Researcher: The target is a DNA-binding response regulator from an unclassified Pseudomonas.

Target sequence: MQEREHTRKRPGRTTPREFEVLKLVLLGYSNKDIAQQLGISDYTARDHVSALLKKNQVKNRAQLIALHVSGSRKKKLEHPYI

Starting nanobody, numbered sequentially along the chain: QVQLVESGGGLVQAGGSLRLSCAASGRTSGVLPVGWFRQAPGKEREFVAVVSWRGSTTDYAHSVKGRFTISRDNAKNTVYLQMNSLKPEDTAVYYCAVLSATGDDELETYWGQGTQVTVSS

Modeller: All structures and outcomes here are computational predictions, not measurements.

Researcher: What is the expected binding outcome of S52N, relative to the starting nanobody?

Modeller: Likely much impaired. S52, in CDR2, sits at the edge of contact with target L26, L27, G28 and I65. With asparagine there, the binder cannot be placed reliably. The larger amide may not fit so close to that surface. The starting design remains our template.

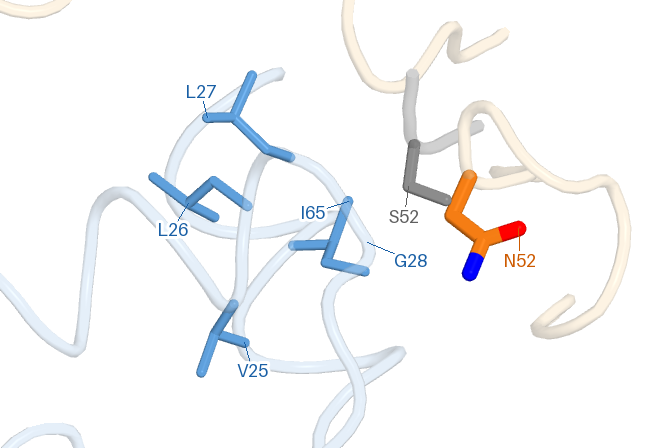
S52N beside target L26, L27, G28 and I65, with the old side chain gray, the new one orange and target residues blue. Throughout, dashed lines are the polar contacts of just the one model drawn; only those that persist from model to model count as bonds in the text.

Researcher: Does T109K disrupt the binder's association with the target?

Modeller: Yes, predicted association weakens, so T109 stays. This CDR3 threonine hydrogen-bonds to the backbone of target H68 and V69, whereas the variant has no dependable pose. A long, charged lysine probably cannot reproduce bonds made by a short hydroxyl side chain.

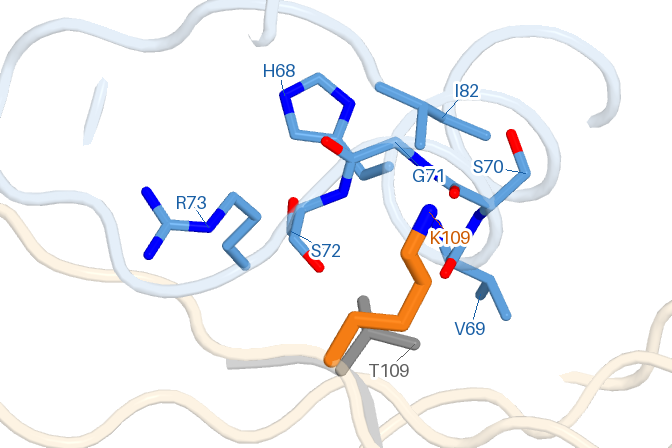
T109K laid onto the earlier pose, near target H68, V69, S70 and G71.

Researcher: Say we put T57I into the binder. Gain, loss, or no real change?

Modeller: A predicted gain. T57, in CDR2, rests against target A62 and I65. Isoleucine keeps those contacts and reaches G28 and R61, while binder L107 picks up target L26. A nonpolar side chain plausibly suits the alanine and isoleucine surface better than a hydroxyl does. This variant becomes the template.

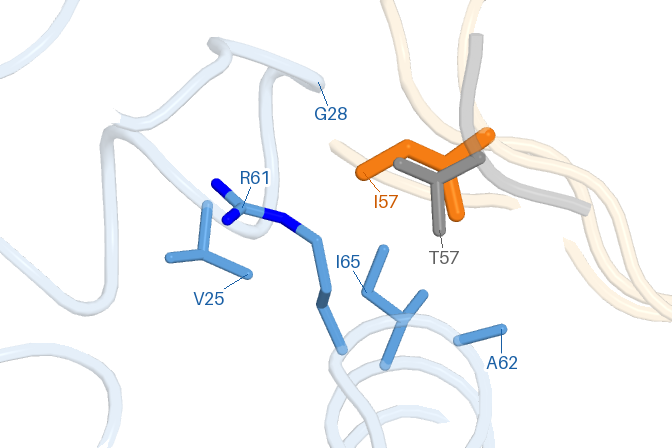
T57I with target G28, R61, A62 and I65.

Researcher: How is L99V expected to bind relative to that template?

Modeller: Likely worse, so the swap is dropped. L99, in CDR3, lies against target L26, H68 and V69. Valine, a carbon shorter, retains only V69, suggesting that it lacks the reach to cover this patch in the present template.

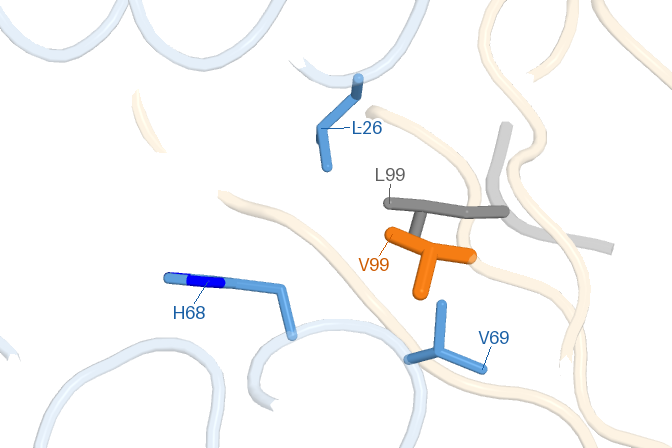
L99V with target L26, H68 and V69.

Researcher: Does L107V disrupt association?

Modeller: Yes, severely in the prediction. L107, in CDR3, nestles against target F19 and L26, and the valine variant yields no trustworthy arrangement of the complex. Leucine's length may be needed to meet this hydrophobic surface. The template keeps L107.

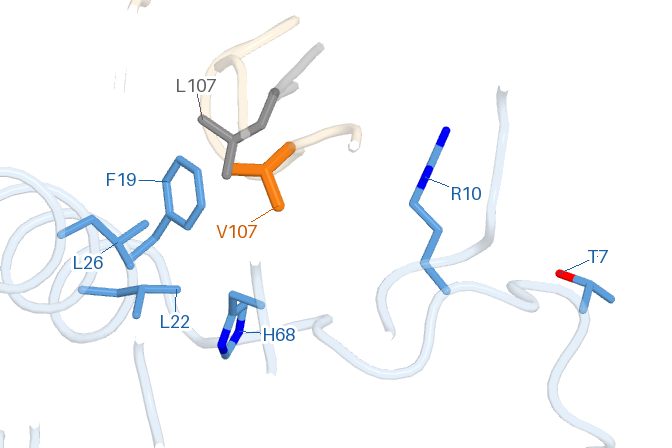
L107V with target F19, L22, L26 and H68.

Researcher: Suppose we introduce A101D. Does binding gain, lose or hold level?

Modeller: It gains, as modelled. A101, in CDR3, has no consistent partner, but aspartate forms a salt bridge with target K23. Binder L107 loses its contact with target L26, so the new charge pair appears to outweigh that cost. D101 joins I57 in the template.

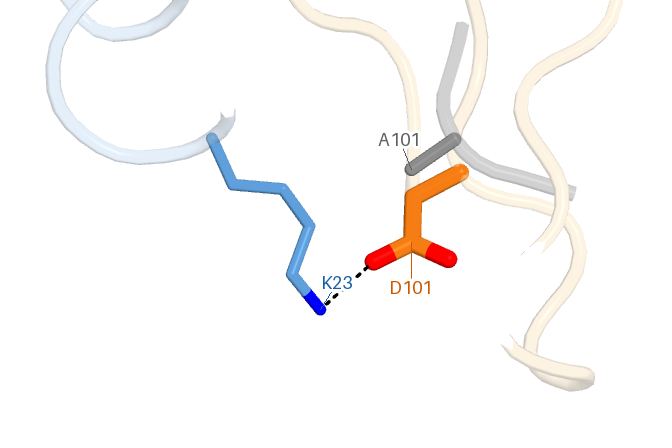
A101D with target K23.

Researcher: What is expected of L99V with D101 in place?

Modeller: Binding is likely far weaker than the template's. Again valine holds on to target V69 while giving up L26 and H68. The lost packing is a plausible cause, though the contacts don't explain why the penalty is larger here. L99 stays.

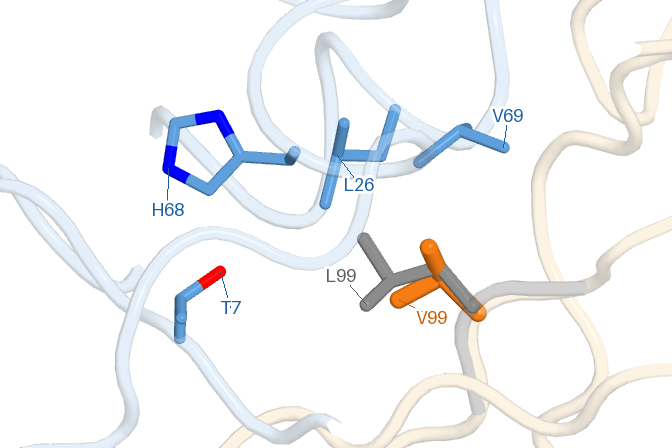
L99V with target T7, L26, H68 and V69.

Researcher: Does P33A disrupt association with the target?

Modeller: No, association is predicted to improve. P33, in CDR1, presses against target L26, I65 and V69, which alanine only grazes. Elsewhere, binder D101 adds packing against target K23, and binder W53 loses its backbone hydrogen bond to target L26. Removing the rigid proline may let the loops settle differently, but the contacts alone don't account for the gain. A33 enters the template.

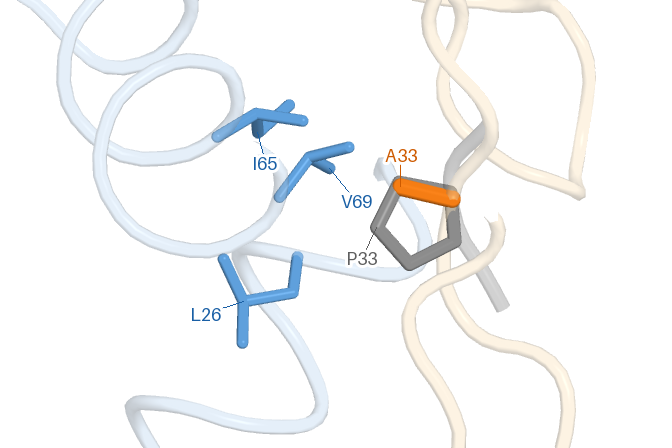
P33A with target L26, I65 and V69.

Researcher: Say we make W53R. Gain, loss, or no real change?

Modeller: No real change in predicted binding. Tryptophan and arginine at this CDR2 position both lean on target L27. Arginine's aliphatic stem can probably stand in for the ring. The template keeps W53.

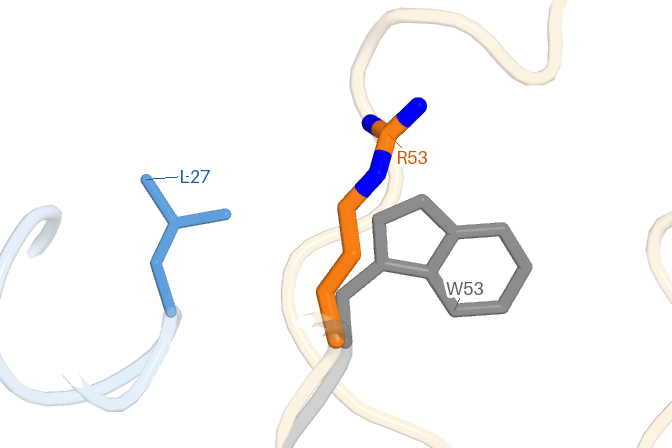
W53R with target L27.

Researcher: What is the expected outcome of L99V on the template carrying A33?

Modeller: Likely comparable binding. Valine loses target L26 but now retains H68 as well as V69, and binder T109 gains packing and a hydrogen bond to the backbone of target G71. These may offset the shorter side chain, so a swap's cost can depend on the surrounding sequence. With no advantage to valine, L99 stays.

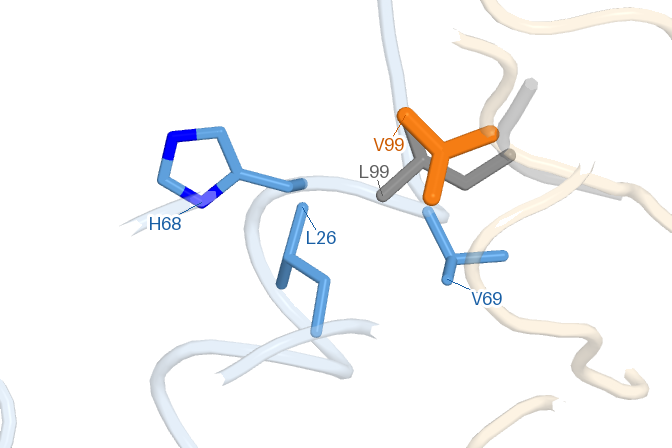
L99V beside target L26, H68 and V69.

Researcher: Does V34M disrupt association?

Modeller: No, modelled association is about the same. V34, in CDR1, only brushes target V69, and the longer methionine does no more. The swap is not carried forward.

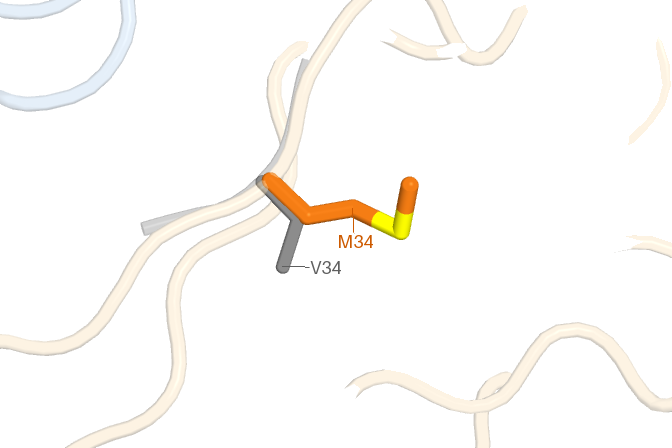
V34M, with the old binder laid onto the new pose and no target residue close enough to draw.

Researcher: With L107I, would binding rise, fall or stay level?

Modeller: It is predicted to stay level. In the current template, L107 contacts target F19, K23 and K75, with a backbone hydrogen bond to K75. Isoleucine keeps F19 and K23 and trades K75 for H68, while binder T109 adds packing against target V69. Given valine's result on an earlier template, hydrophobic bulk may matter more than branching. L107 is retained.

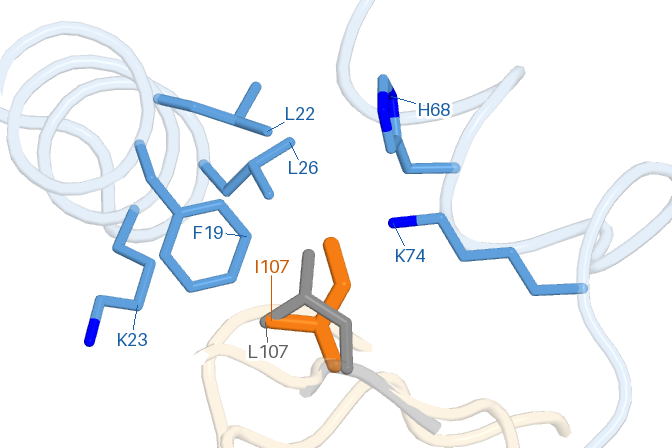
L107I, with the old binder laid onto the new pose, near target F19, K23, L26 and H68.

Researcher: How should I57V compare with the template?

Modeller: Its computed binding is similar. Valine keeps target A62 and I65 but no longer reaches G28 or R61. Since valine is nearly threonine's shape without the hydroxyl, the earlier gain at 57 may owe more to nonpolar character than to extra reach. I57 stays.

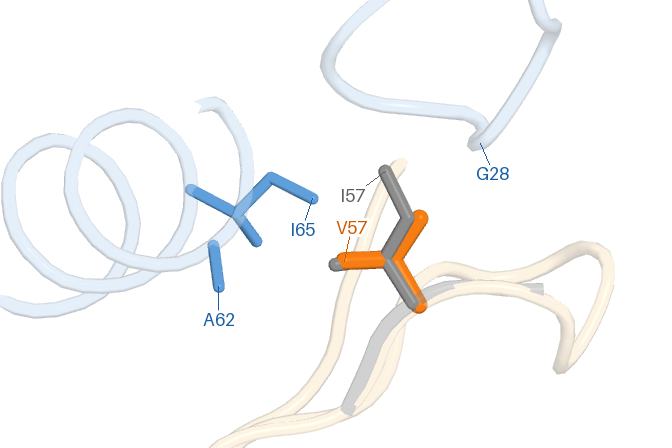
I57V, with the old binder laid onto the new pose, near target G28, A62 and I65.

Researcher: Does E106D interfere with association?

Modeller: No, the prediction is essentially unchanged. E106, in CDR3, makes only glancing contact with target F19, K75 and K76 in this template, and aspartate just skims F19. There seems to be little for a shorter acid to lose. E106 remains.

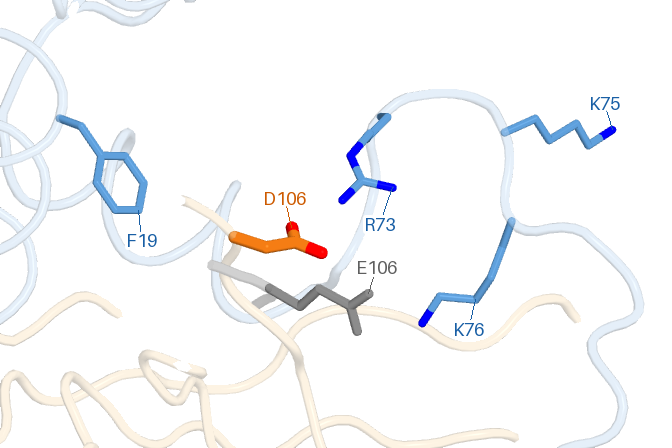
E106D with target F19, K75 and K76.

Researcher: Say we build in L99I. Gain, loss, or neither?

Modeller: Neither, by prediction. Like leucine, isoleucine covers target L26, H68 and V69, whereas valine misses L26 on every template tried. Equal size probably preserves the fit despite the different branching. The template is unchanged.

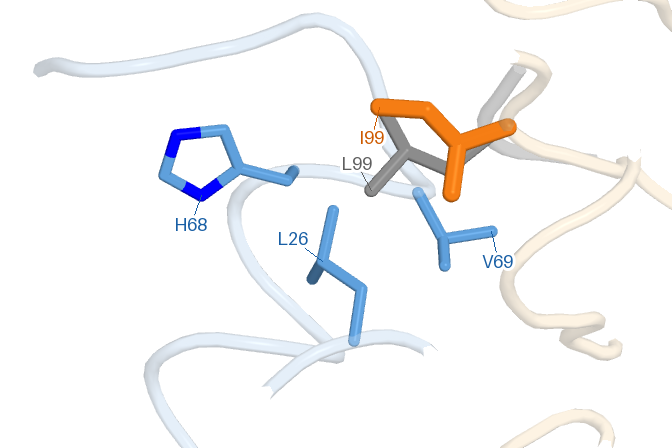
L99I with target L26, H68 and V69.

Researcher: What binding outcome is expected for S56Q?

Modeller: Likely on a par with the template. S56, in CDR2, hydrogen-bonds to the backbone of target G28, while glutamine loses that bond and scarcely meets the residue. This suggests the bond contributes little overall. S56 is kept.

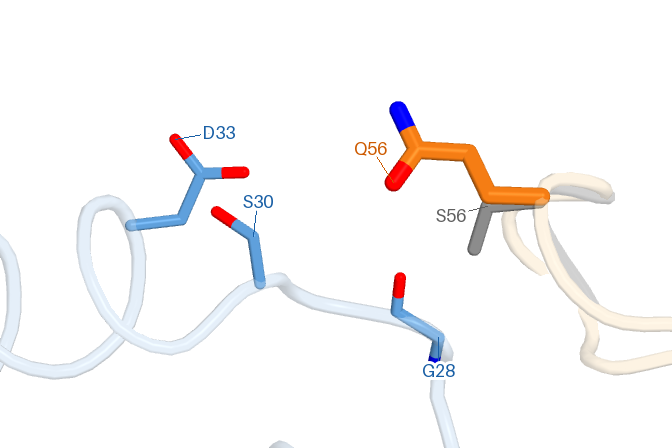
S56Q, with the old binder laid onto the new pose, near target G28, S30 and D33.

Researcher: Does V34T disrupt association?

Modeller: No, predicted association holds steady. Threonine, like valine, stays at the fringe of target V69. Together with methionine's result, that suggests the interface is fairly indifferent to size or polarity here. V34 stays.

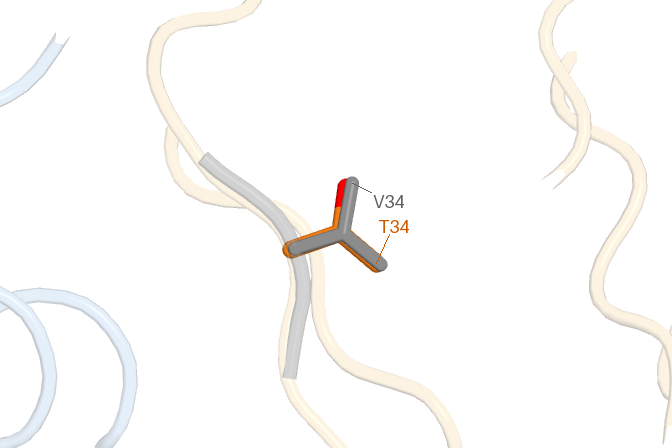
V34T, with no target residue near enough to be drawn.

Researcher: Suppose we make D105E. Gain, loss, or no real change?

Modeller: No real change is expected. D105, in CDR3, sits against target F19 and L77, while glutamate only grazes F19. In CDR2, binder G55 gains a backbone hydrogen bond to target L27 as binder S56 loses its bond to target G28. These shifts may be minor or may cancel. D105 stays.

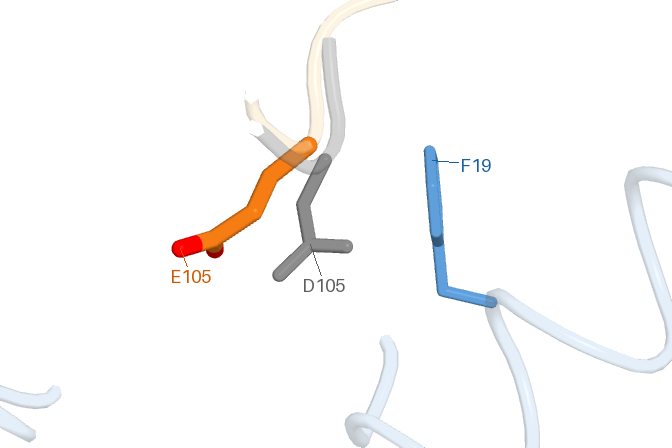
D105E, with the old binder laid onto the new pose, near target F19.

Researcher: Which design is best overall?

Modeller: The template carrying P33A, T57I and A101D. It is predicted to bind far better than the start, and its interface is modelled with confidence.

Final sequence: QVQLVESGGGLVQAGGSLRLSCAASGRTSGVLAVGWFRQAPGKEREFVAVVSWRGSITDYAHSVKGRFTISRDNAKNTVYLQMNSLKPEDTAVYYCAVLSDTGDDELETYWGQGTQVTVSS

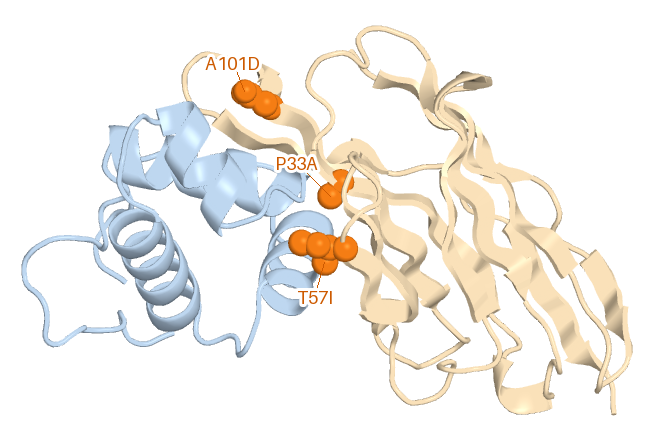
The whole final complex, with the target pale blue, the binder pale orange and the side chains changed by P33A, T57I and A101D as orange spheres.

Researcher: What does this target want from a binder?

Modeller: The predictions favor nonpolar coverage of its helices, plus an acid at binder 101 to pair with target K23. Binder 57 does well with isoleucine or valine against target A62 and I65. Leucine or isoleucine suits binder 99, against target L26, H68 and V69, and binder 107, against target F19. Alanine is preferred to proline at binder 33, for unclear reasons.

They also favor keeping the small serine at binder 52, beside target L27, and the threonine at binder 109, bonded to the target backbone. Binder L32, F37, F47, V50, R54, D59 and W111 supply further contacts, but no variant probes them.

The swaps predicted to hurt are asparagine at binder 52, lysine at 109 and valine at 107. Valine at 99 is also best avoided, being tolerated only on the template with A33. The swaps tried at binder 34, 53, 56, 105 and 106 make little predicted difference.